# Design review: a minibinder for an alpha-L-rhamnosidase domain protein

The target was an alpha-L-rhamnosidase C-terminal domain-containing protein from Sphingomonas, and the sequence used may be a single domain of it.

Target sequence: MNSYNHYAFGAVVGFFYRRLAGIAPAAPGFRRIAVRPVWLPAVGRVAARFESPVGLIATATDGDANGLTRLTLTVPANTVVEVELLAREWREGGTPIDAHPDIRAFTRAGDLVRFEVGSGAYEFSILP

The site centred on a helical face carrying the target's Ala8, Phe9, Val12, Phe15, Phe16 and Arg19. Beside it ran a loop from Arg36 to Val43, with Glu84, Leu86, Asp111 and Leu112 further out.

The starting design was a 92-residue minibinder that met this site mainly through its second and third helices.

Starting sequence: MSEEEKKKEFYKRREILSKAIDKLLEAIEEKDIEKAEERLEDILEALENLSDMEPNFDVEMRRAYVKILVKLYNALKAYEKFYKESMAEQNQ

The predicted pose of the binder on its target:
């Protein structure tokens, strides 16, 4: 595509997809990262990578017409990720998130759940 | 900022984005690619400003945010189609 007429378009599209993947800094220094994915069925799966000073943060989403059904998350060392999802029967590795030993600060507020995870690789899903 | 003030600010910023999207669609109808590019710059600024509020969204705001993202996605698809058609016409 011609670069002259696509600079603004590419910037909007880039920001849009980064926002769907939901990765954002939560505090200076990238020791805390927020992950708040937005699922749009018309867009489908989104994957995002964020290079932090302490390593790569990666997310990938999947879902259906009823909403987000899967979130994979890679968290580097010395990093805390704050996750926000619409309230559903979420599990990580088969364990319900409200009883999961590696999930901290779990709260439920109406239709939202929020929690924290540290370094590791996680697979959140609503079905085993 | 109070909960009432946050909600008022959210809808103010959402309206700015919505109007910028409408103006992009108008530029597309006018076949004015330069104006459409300027509207895309306006959209980026409005989208960034609205999205900066995301840590403070309640459920209502999050649902309204999703709706405006759908509107934006449809407008971006319309722009891309318009751009491709414009390039094909120039090459004819």
């Amino acid at each position: 595509m011609n670069s002259y007429n696509h600079y603004a378009f590419g910037a909007v599209v880039g920001f849009f997809y980064r926002r769907l993947a939901g990765i954002a800094p939560a505090a200076p220094g990238f020791r805390r990262i927020a992950v708040r994915p937005v699922w749009l069925p018309a867009v489908g799966r989104v994957a995002a990578r964020f290079e932090s000073p302490v390593g790569l943060i990666a997310t990938a989403t999947d879902g259906d017409a009823n909403g987000l059904t899967r979130l994979t998350l890679t968290v580097p060392a010395n990093t805390v990720v704050e996750v926000e999802l619409l309230a559903r029967e979420w599990r990580e590795g088969g364990t319900p998130i409200d009883a999961h030993p590696d999930i901290r600060a779990f709260t439920r507020a109406g239709d939202l759940v929020r929690f924290e995870v540290g370094s590791g690789a996680y697979e959140f899903s609503i079905l085993p | 900022m109070s909960e009432e003030e946050k909600k008022k600010e959210f809808y103010k910023r959402r309206e700015i984005l919505s109007k910028a999207i409408d103006k992009l669609l108008e530029a597309i109808e006018e076949k004015d690619i330069e104006k459409a590019e300027e509207r895309l710059e306006d959209i980026l600024e409005a989208l960034e400003n609205l999205s900066d509020m995301e840590p403070n969204f309640d459920v209502e705001m999050r649902r309204a945010y999703v709706k405006i993202l759908v509107k934006l996605y449809n407008a971006l698809k319309a722009y891309e189609k318009f751009y491709k058609e414009s390039m094909a016409e120039q090459n004819q």

All structures and binding outcomes here were predicted by computer, not measured. Each round changed the parent sequence, meaning the best design up to that point, and was judged against it.

## Round 1: I43Y

With I43Y present, the binder's predicted hold on the target loosened, and the change was dropped. Ile43, on helix 2, packed against the target's Val12, as did the tyrosine. Further away, the binder's Val66 and Leu76 gained contacts, but its Val59 left the target's Asp111 and its Arg62 lost a salt bridge to Glu84. The larger ring may have disturbed how the helices sat.

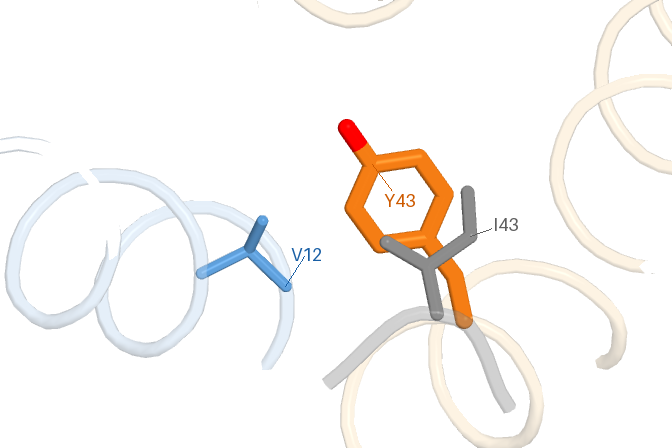
I43Y beside the target's Val12, with the old side chain gray, the new one orange and target residues blue. Dashes in these pictures mark polar contacts in a single prediction; the description keeps to bonds found in a majority of the models.

## Round 2: L47F

The outcome of L47F was a predicted gain in binding, and the variant became the parent sequence. Leu47, on helix 2, had rested on the target's Phe15 alone, whereas phenylalanine also reached Phe16 and Arg19. An aromatic ring can lie against both other rings and an arginine side chain, so the wider coverage plausibly helped in this background.

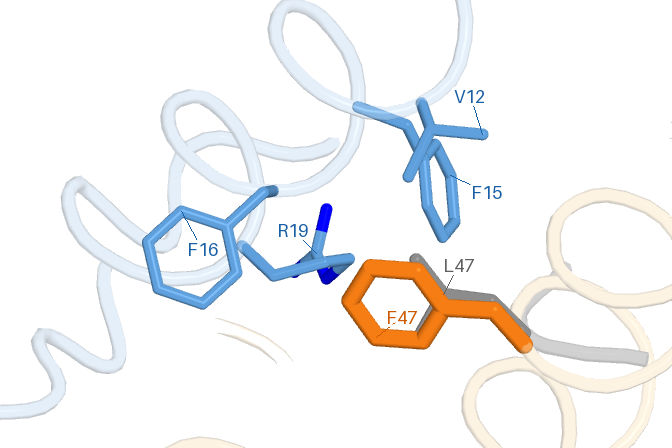
L47F with the target's Val12, Phe15, Phe16 and Arg19.

## Round 3: F57L and R62P

The F57L and R62P variant was predicted to bind about as well as the parent sequence, which was retained. Neither residue at loop position 57 touched the target steadily. On helix 3, proline removed Arg62's salt bridge to the target's Glu84, but also its proximity to the like-charged Arg36. These effects may have offset each other, helped by the binder's Tyr65 newly hydrogen-bonding to Arg19 and its Leu69 meeting the target's Leu40.

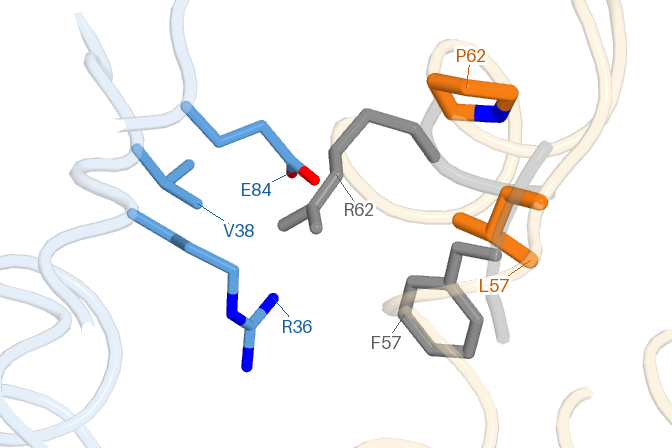
R62P and F57L with the target's Arg36, Val38 and Glu84.

## Round 4: V59A

V59A was classed as neutral for predicted affinity and was not kept. Val59, on helix 3, lay against the target's Asp111 and Leu112, and the smaller alanine held only Leu112. Nonpolar contact with the charged aspartate apparently contributed little.

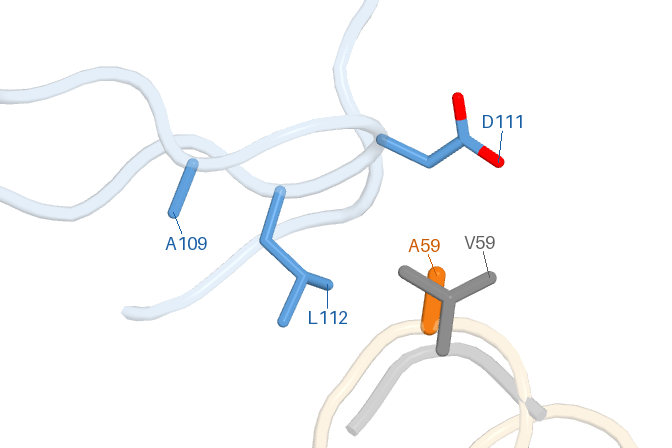
V59A with the target's Ala109, Asp111 and Leu112.

## Round 5: E41D

E41D made no difference to predicted binding, so the parent sequence stood. Glu41, on helix 2, only grazed the target's Ala8, and aspartate did likewise. Shortening a peripheral side chain while keeping its charge presumably gave the target little to respond to.

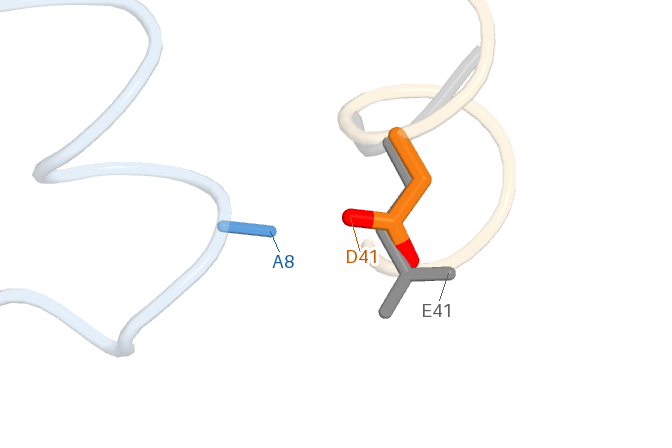
E41D beside the target's Ala8.

## Round 6: L40I and L44M

In silico, the L40I and L44M variant's affinity was on par with the parent sequence, and both helix 2 changes were set aside. Isoleucine kept the contacts of the binder's Leu40 with the target's Ala8 and Phe9. Methionine kept Leu44's contacts with Val12 and Phe15 but gave up Ala11, and the binder's Ile43 came off Val12. This hydrophobic face seemed to accept nonpolar side chains of similar size.

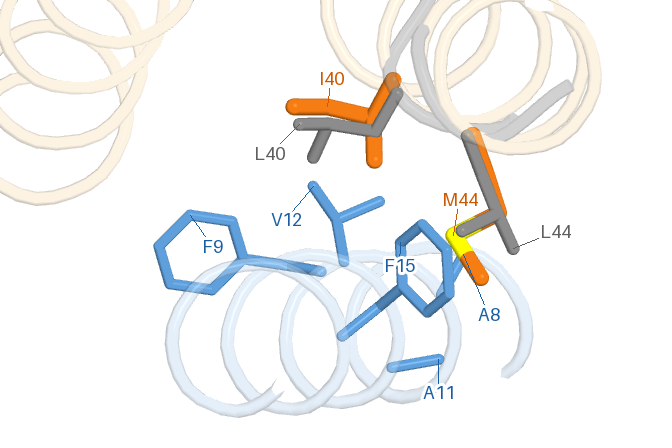
L44M and L40I with the target's Ala8, Phe9, Ala11, Val12 and Phe15.

## Round 7: V70E

Once V70E was in place, the modelled grip on the target tightened, and the change was carried forward. Val70, on helix 3, had scarcely reached the target's Leu40, but glutamate packed against it. The binder's own Leu40 meanwhile lost contact with Ala8. No salt bridge appeared, so the benefit may have come from length: glutamate can lay its methylene groups on a leucine while leaving its charge in water.

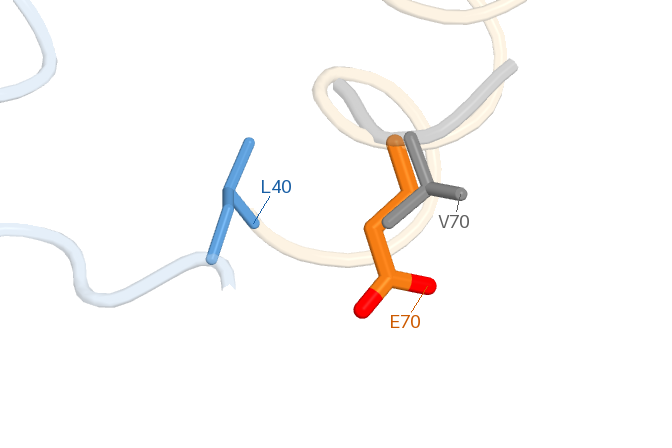
V70E beside the target's Leu40.

## Round 8: Y73Q and Y79V

Y73Q with Y79V produced no real change in predicted binding, and neither was adopted. On helix 3, Tyr73 had covered the target's Phe16, Ala42 and Val43, and glutamine retained all but Ala42. Valine at 79 still met Phe9. The binder's Leu40 gained Ala8 and Val12, and its Leu72 also reached Val12, perhaps making up for the missing rings.

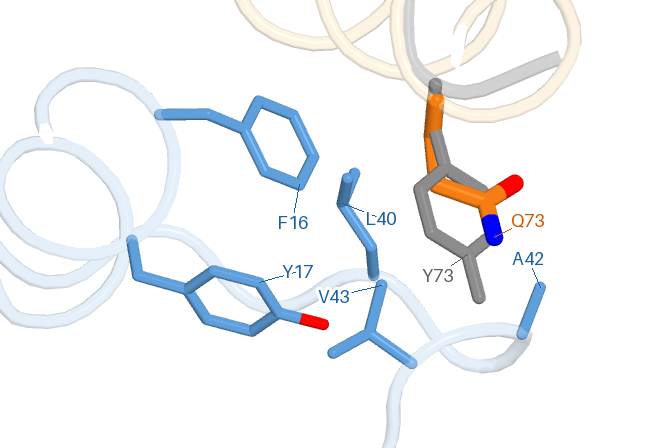
Y73Q with the target's Phe16, Tyr17, Leu40, Ala42 and Val43.

## Round 9: E37F and Y65Q

The E37F and Y65Q variant was expected to bind much like the parent sequence, which stayed. On helix 2, Glu37 had touched the target's Tyr4 and Asn5, while phenylalanine touched Asn5 and Ala8. On helix 3, Tyr65 had only brushed Arg19 and Val38, and glutamine hydrogen-bonded to Arg19. Such a bond may earn little when both partners could otherwise bond to water.

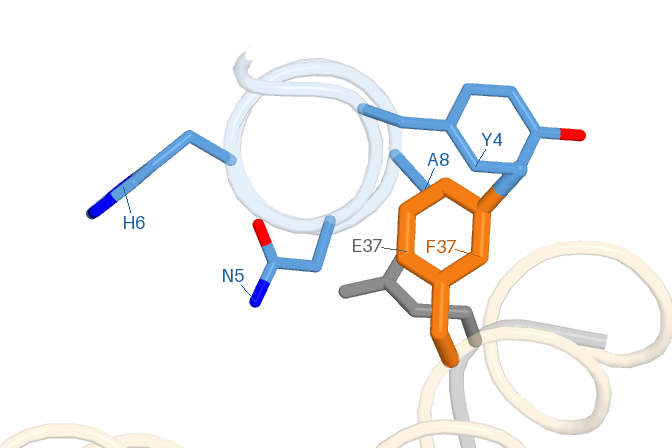
E37F with the target's Tyr4, Asn5, His6 and Ala8.

## Round 10: L40W

L40W sharply reduced predicted affinity and was rejected. The binder's Leu40, on helix 2, had sat against the target's Phe9, but the whole binder shifted and the tryptophan ended up on Arg19. The binder's Glu37, Ile43 and Leu44 lost contacts with Asn5, Val12 and Ala11, respectively. Its Leu24 and Ile28 now met Phe15, and its Lys31 met Ala8. A site that accepted leucine or isoleucine probably had no room for so large a ring.

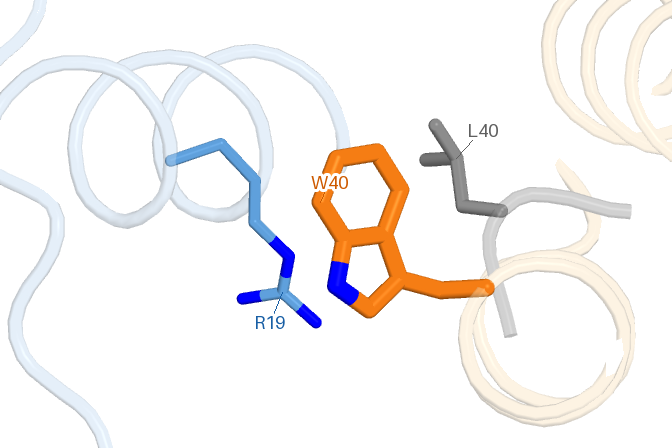
L40W and the target's Arg19, with the old binder laid onto the new pose.

## Round 11: F57M and V59A

F57M with V59A gave a better predicted binder, which became the parent sequence. In the loop, Phe57 had made a backbone hydrogen bond to the target's Arg114, whereas methionine only skimmed Leu112 and Arg114. Ala59 kept Asp111 and let go of Leu112.

The more suggestive differences lay nearby. The binder's Pro55 settled on the target's Arg36, while its Arg62 exchanged the Glu84 salt bridge and the repulsion from Arg36 for hydrogen bonds to the backbone of Arg36 and Pro37. That rearrangement may explain the gain. V59A alone had been neutral, but in an earlier parent sequence, so neither change could take sole credit.

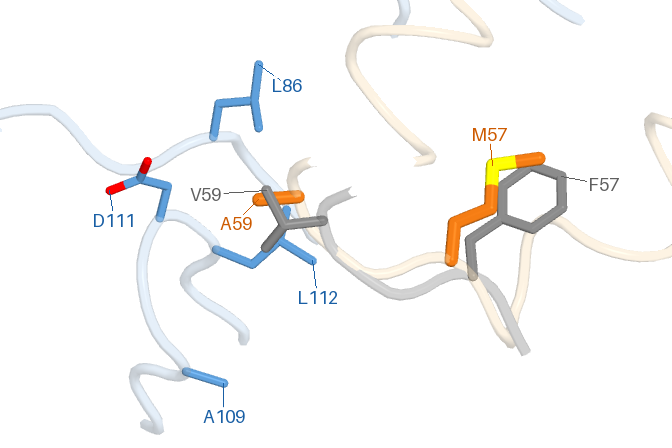
V59A and F57M with the target's Leu86, Ala109, Asp111 and Leu112.

## Round 12: F47T

The F47T variant's computed affinity matched that of the parent sequence, and Phe47 stayed. Threonine kept the target's Phe15 but lost Phe16 and Arg19. Elsewhere, the binder's Leu69 picked up Phe16, its Leu40 reached Val12 and its Val66 reached Val38. This repacking may have compensated for the smaller side chain.

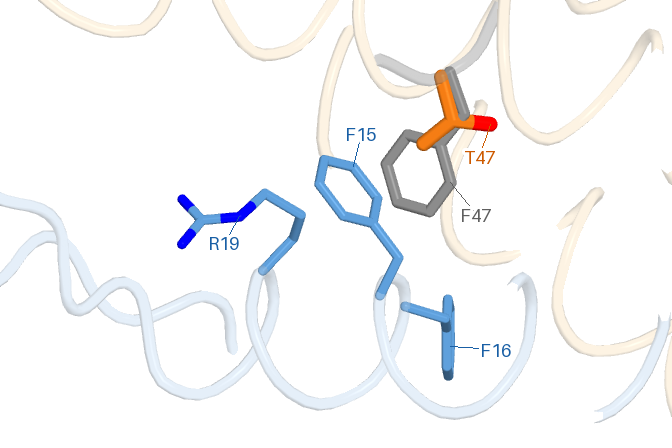
F47T with the target's Phe15, Phe16 and Arg19.

## Round 13: F47L

With F47L restoring the original residue, the predicted hold on the target was essentially unchanged, and the parent sequence was kept. Leucine touched only the target's Phe15, the same contacts appeared elsewhere as with threonine, and the binder's Arg62 left Leu86. The advantage of phenylalanine in round 2 thus seemed to depend on background, fading once other residues could fill in.

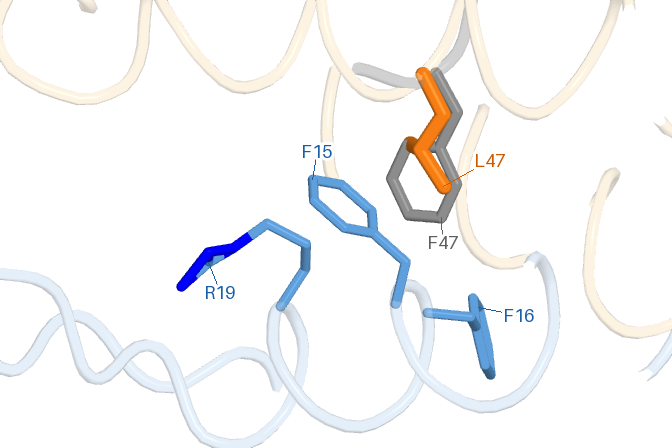
F47L with the target's Phe15, Phe16 and Arg19.

## Round 14: E37Q and S86G

The result of E37Q and S86G was no appreciable shift in predicted binding, and neither was carried forward. Glutamine at binder position 37 lay against the target's Asn5 as glutamate had, suggesting that the charge was dispensable. Position 86, on helix 3, had no lasting target contact as either serine or glycine.

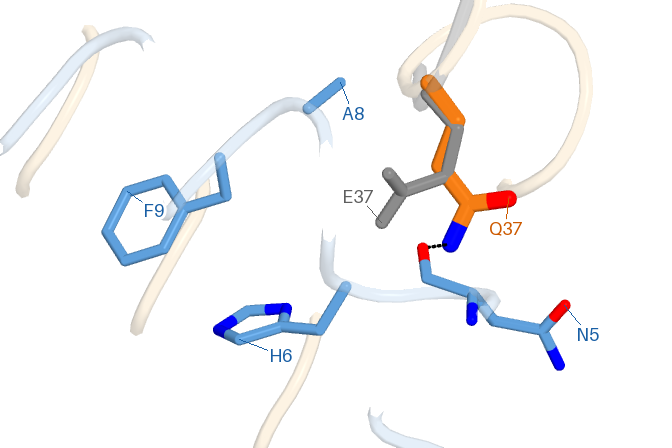
E37Q with the target's Asn5, His6, Ala8 and Phe9.

## Round 15: R62A and Y73F

The R62A and Y73F variant was predicted to bind less avidly than the parent sequence and was discarded. Arg62 had hydrogen-bonded to the backbone of the target's Arg36 and Pro37 and packed against Arg36 and Leu86. Alanine managed only a faint touch on Leu86, and the binder's Leu69 also lost Val38.

Phe73 preserved the tyrosine's contacts with Phe16, Ala42 and Val43, making the arginine's removal the likelier cause, though the changes were not tested separately. Replacing Arg62 had been tolerated in round 3, when it lacked those backbone bonds.

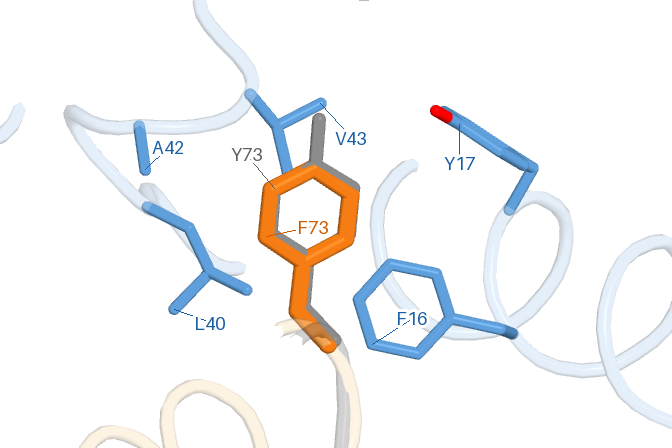
Y73F with the target's Phe16, Tyr17, Leu40, Ala42 and Val43.

## Round 16: Y83L

Y83L fell in the neutral class for predicted affinity and was not adopted. Tyr83, on helix 3, packed against the target's His6, which leucine hardly reached. The binder's Arg62 also lost Leu86. The His6 contact, at the rim of the site, appeared to matter little.

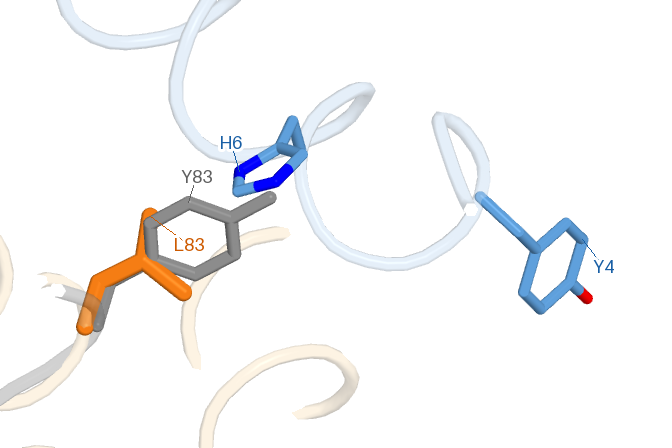
Y83L with the target's Tyr4 and His6.

## The final design

The best design came from round 11 and carried L47F, F57M, V59A and V70E. It was predicted to bind far better than the starting design, with a confidently modelled interface.

Final sequence: MSEEEKKKEFYKRREILSKAIDKLLEAIEEKDIEKAEERLEDILEAFENLSDMEPNMDAEMRRAYVKILEKLYNALKAYEKFYKESMAEQNQ

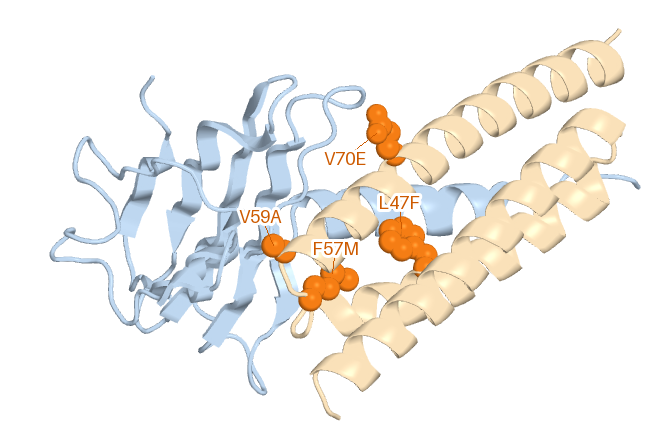
The final complex, with the target pale blue, the binder pale orange and side chains that differ from the start as orange spheres.

## What the predictions favor

The predictions favored a hydrophobic core over the target's Phe9, Val12, Phe15 and Phe16, supplied by the binder's Leu40, Ile43, Leu44, Phe47, Leu72, Tyr73 and Leu76. Positions 40, 43 and 44 suited medium-sized nonpolar side chains. Phenylalanine at 47 helped early, although leucine and threonine later did about as well.

Around that core, they favored Glu70 reaching the target's Leu40, and the Met57 and Ala59 pair with Arg62 bonded to the backbone of the target's Arg36 and Pro37. The binder's Glu54 and Arg63 formed salt bridges with Arg19 and Asp111, but neither was varied. Binder positions 37, 41, 65, 79, 83 and 86 tolerated the replacements tried.

The changes to avoid were bulky aromatics in the helix 2 core, namely tyrosine at 43 and above all tryptophan at 40, and probably any shortening of Arg62 once it has engaged the target's backbone.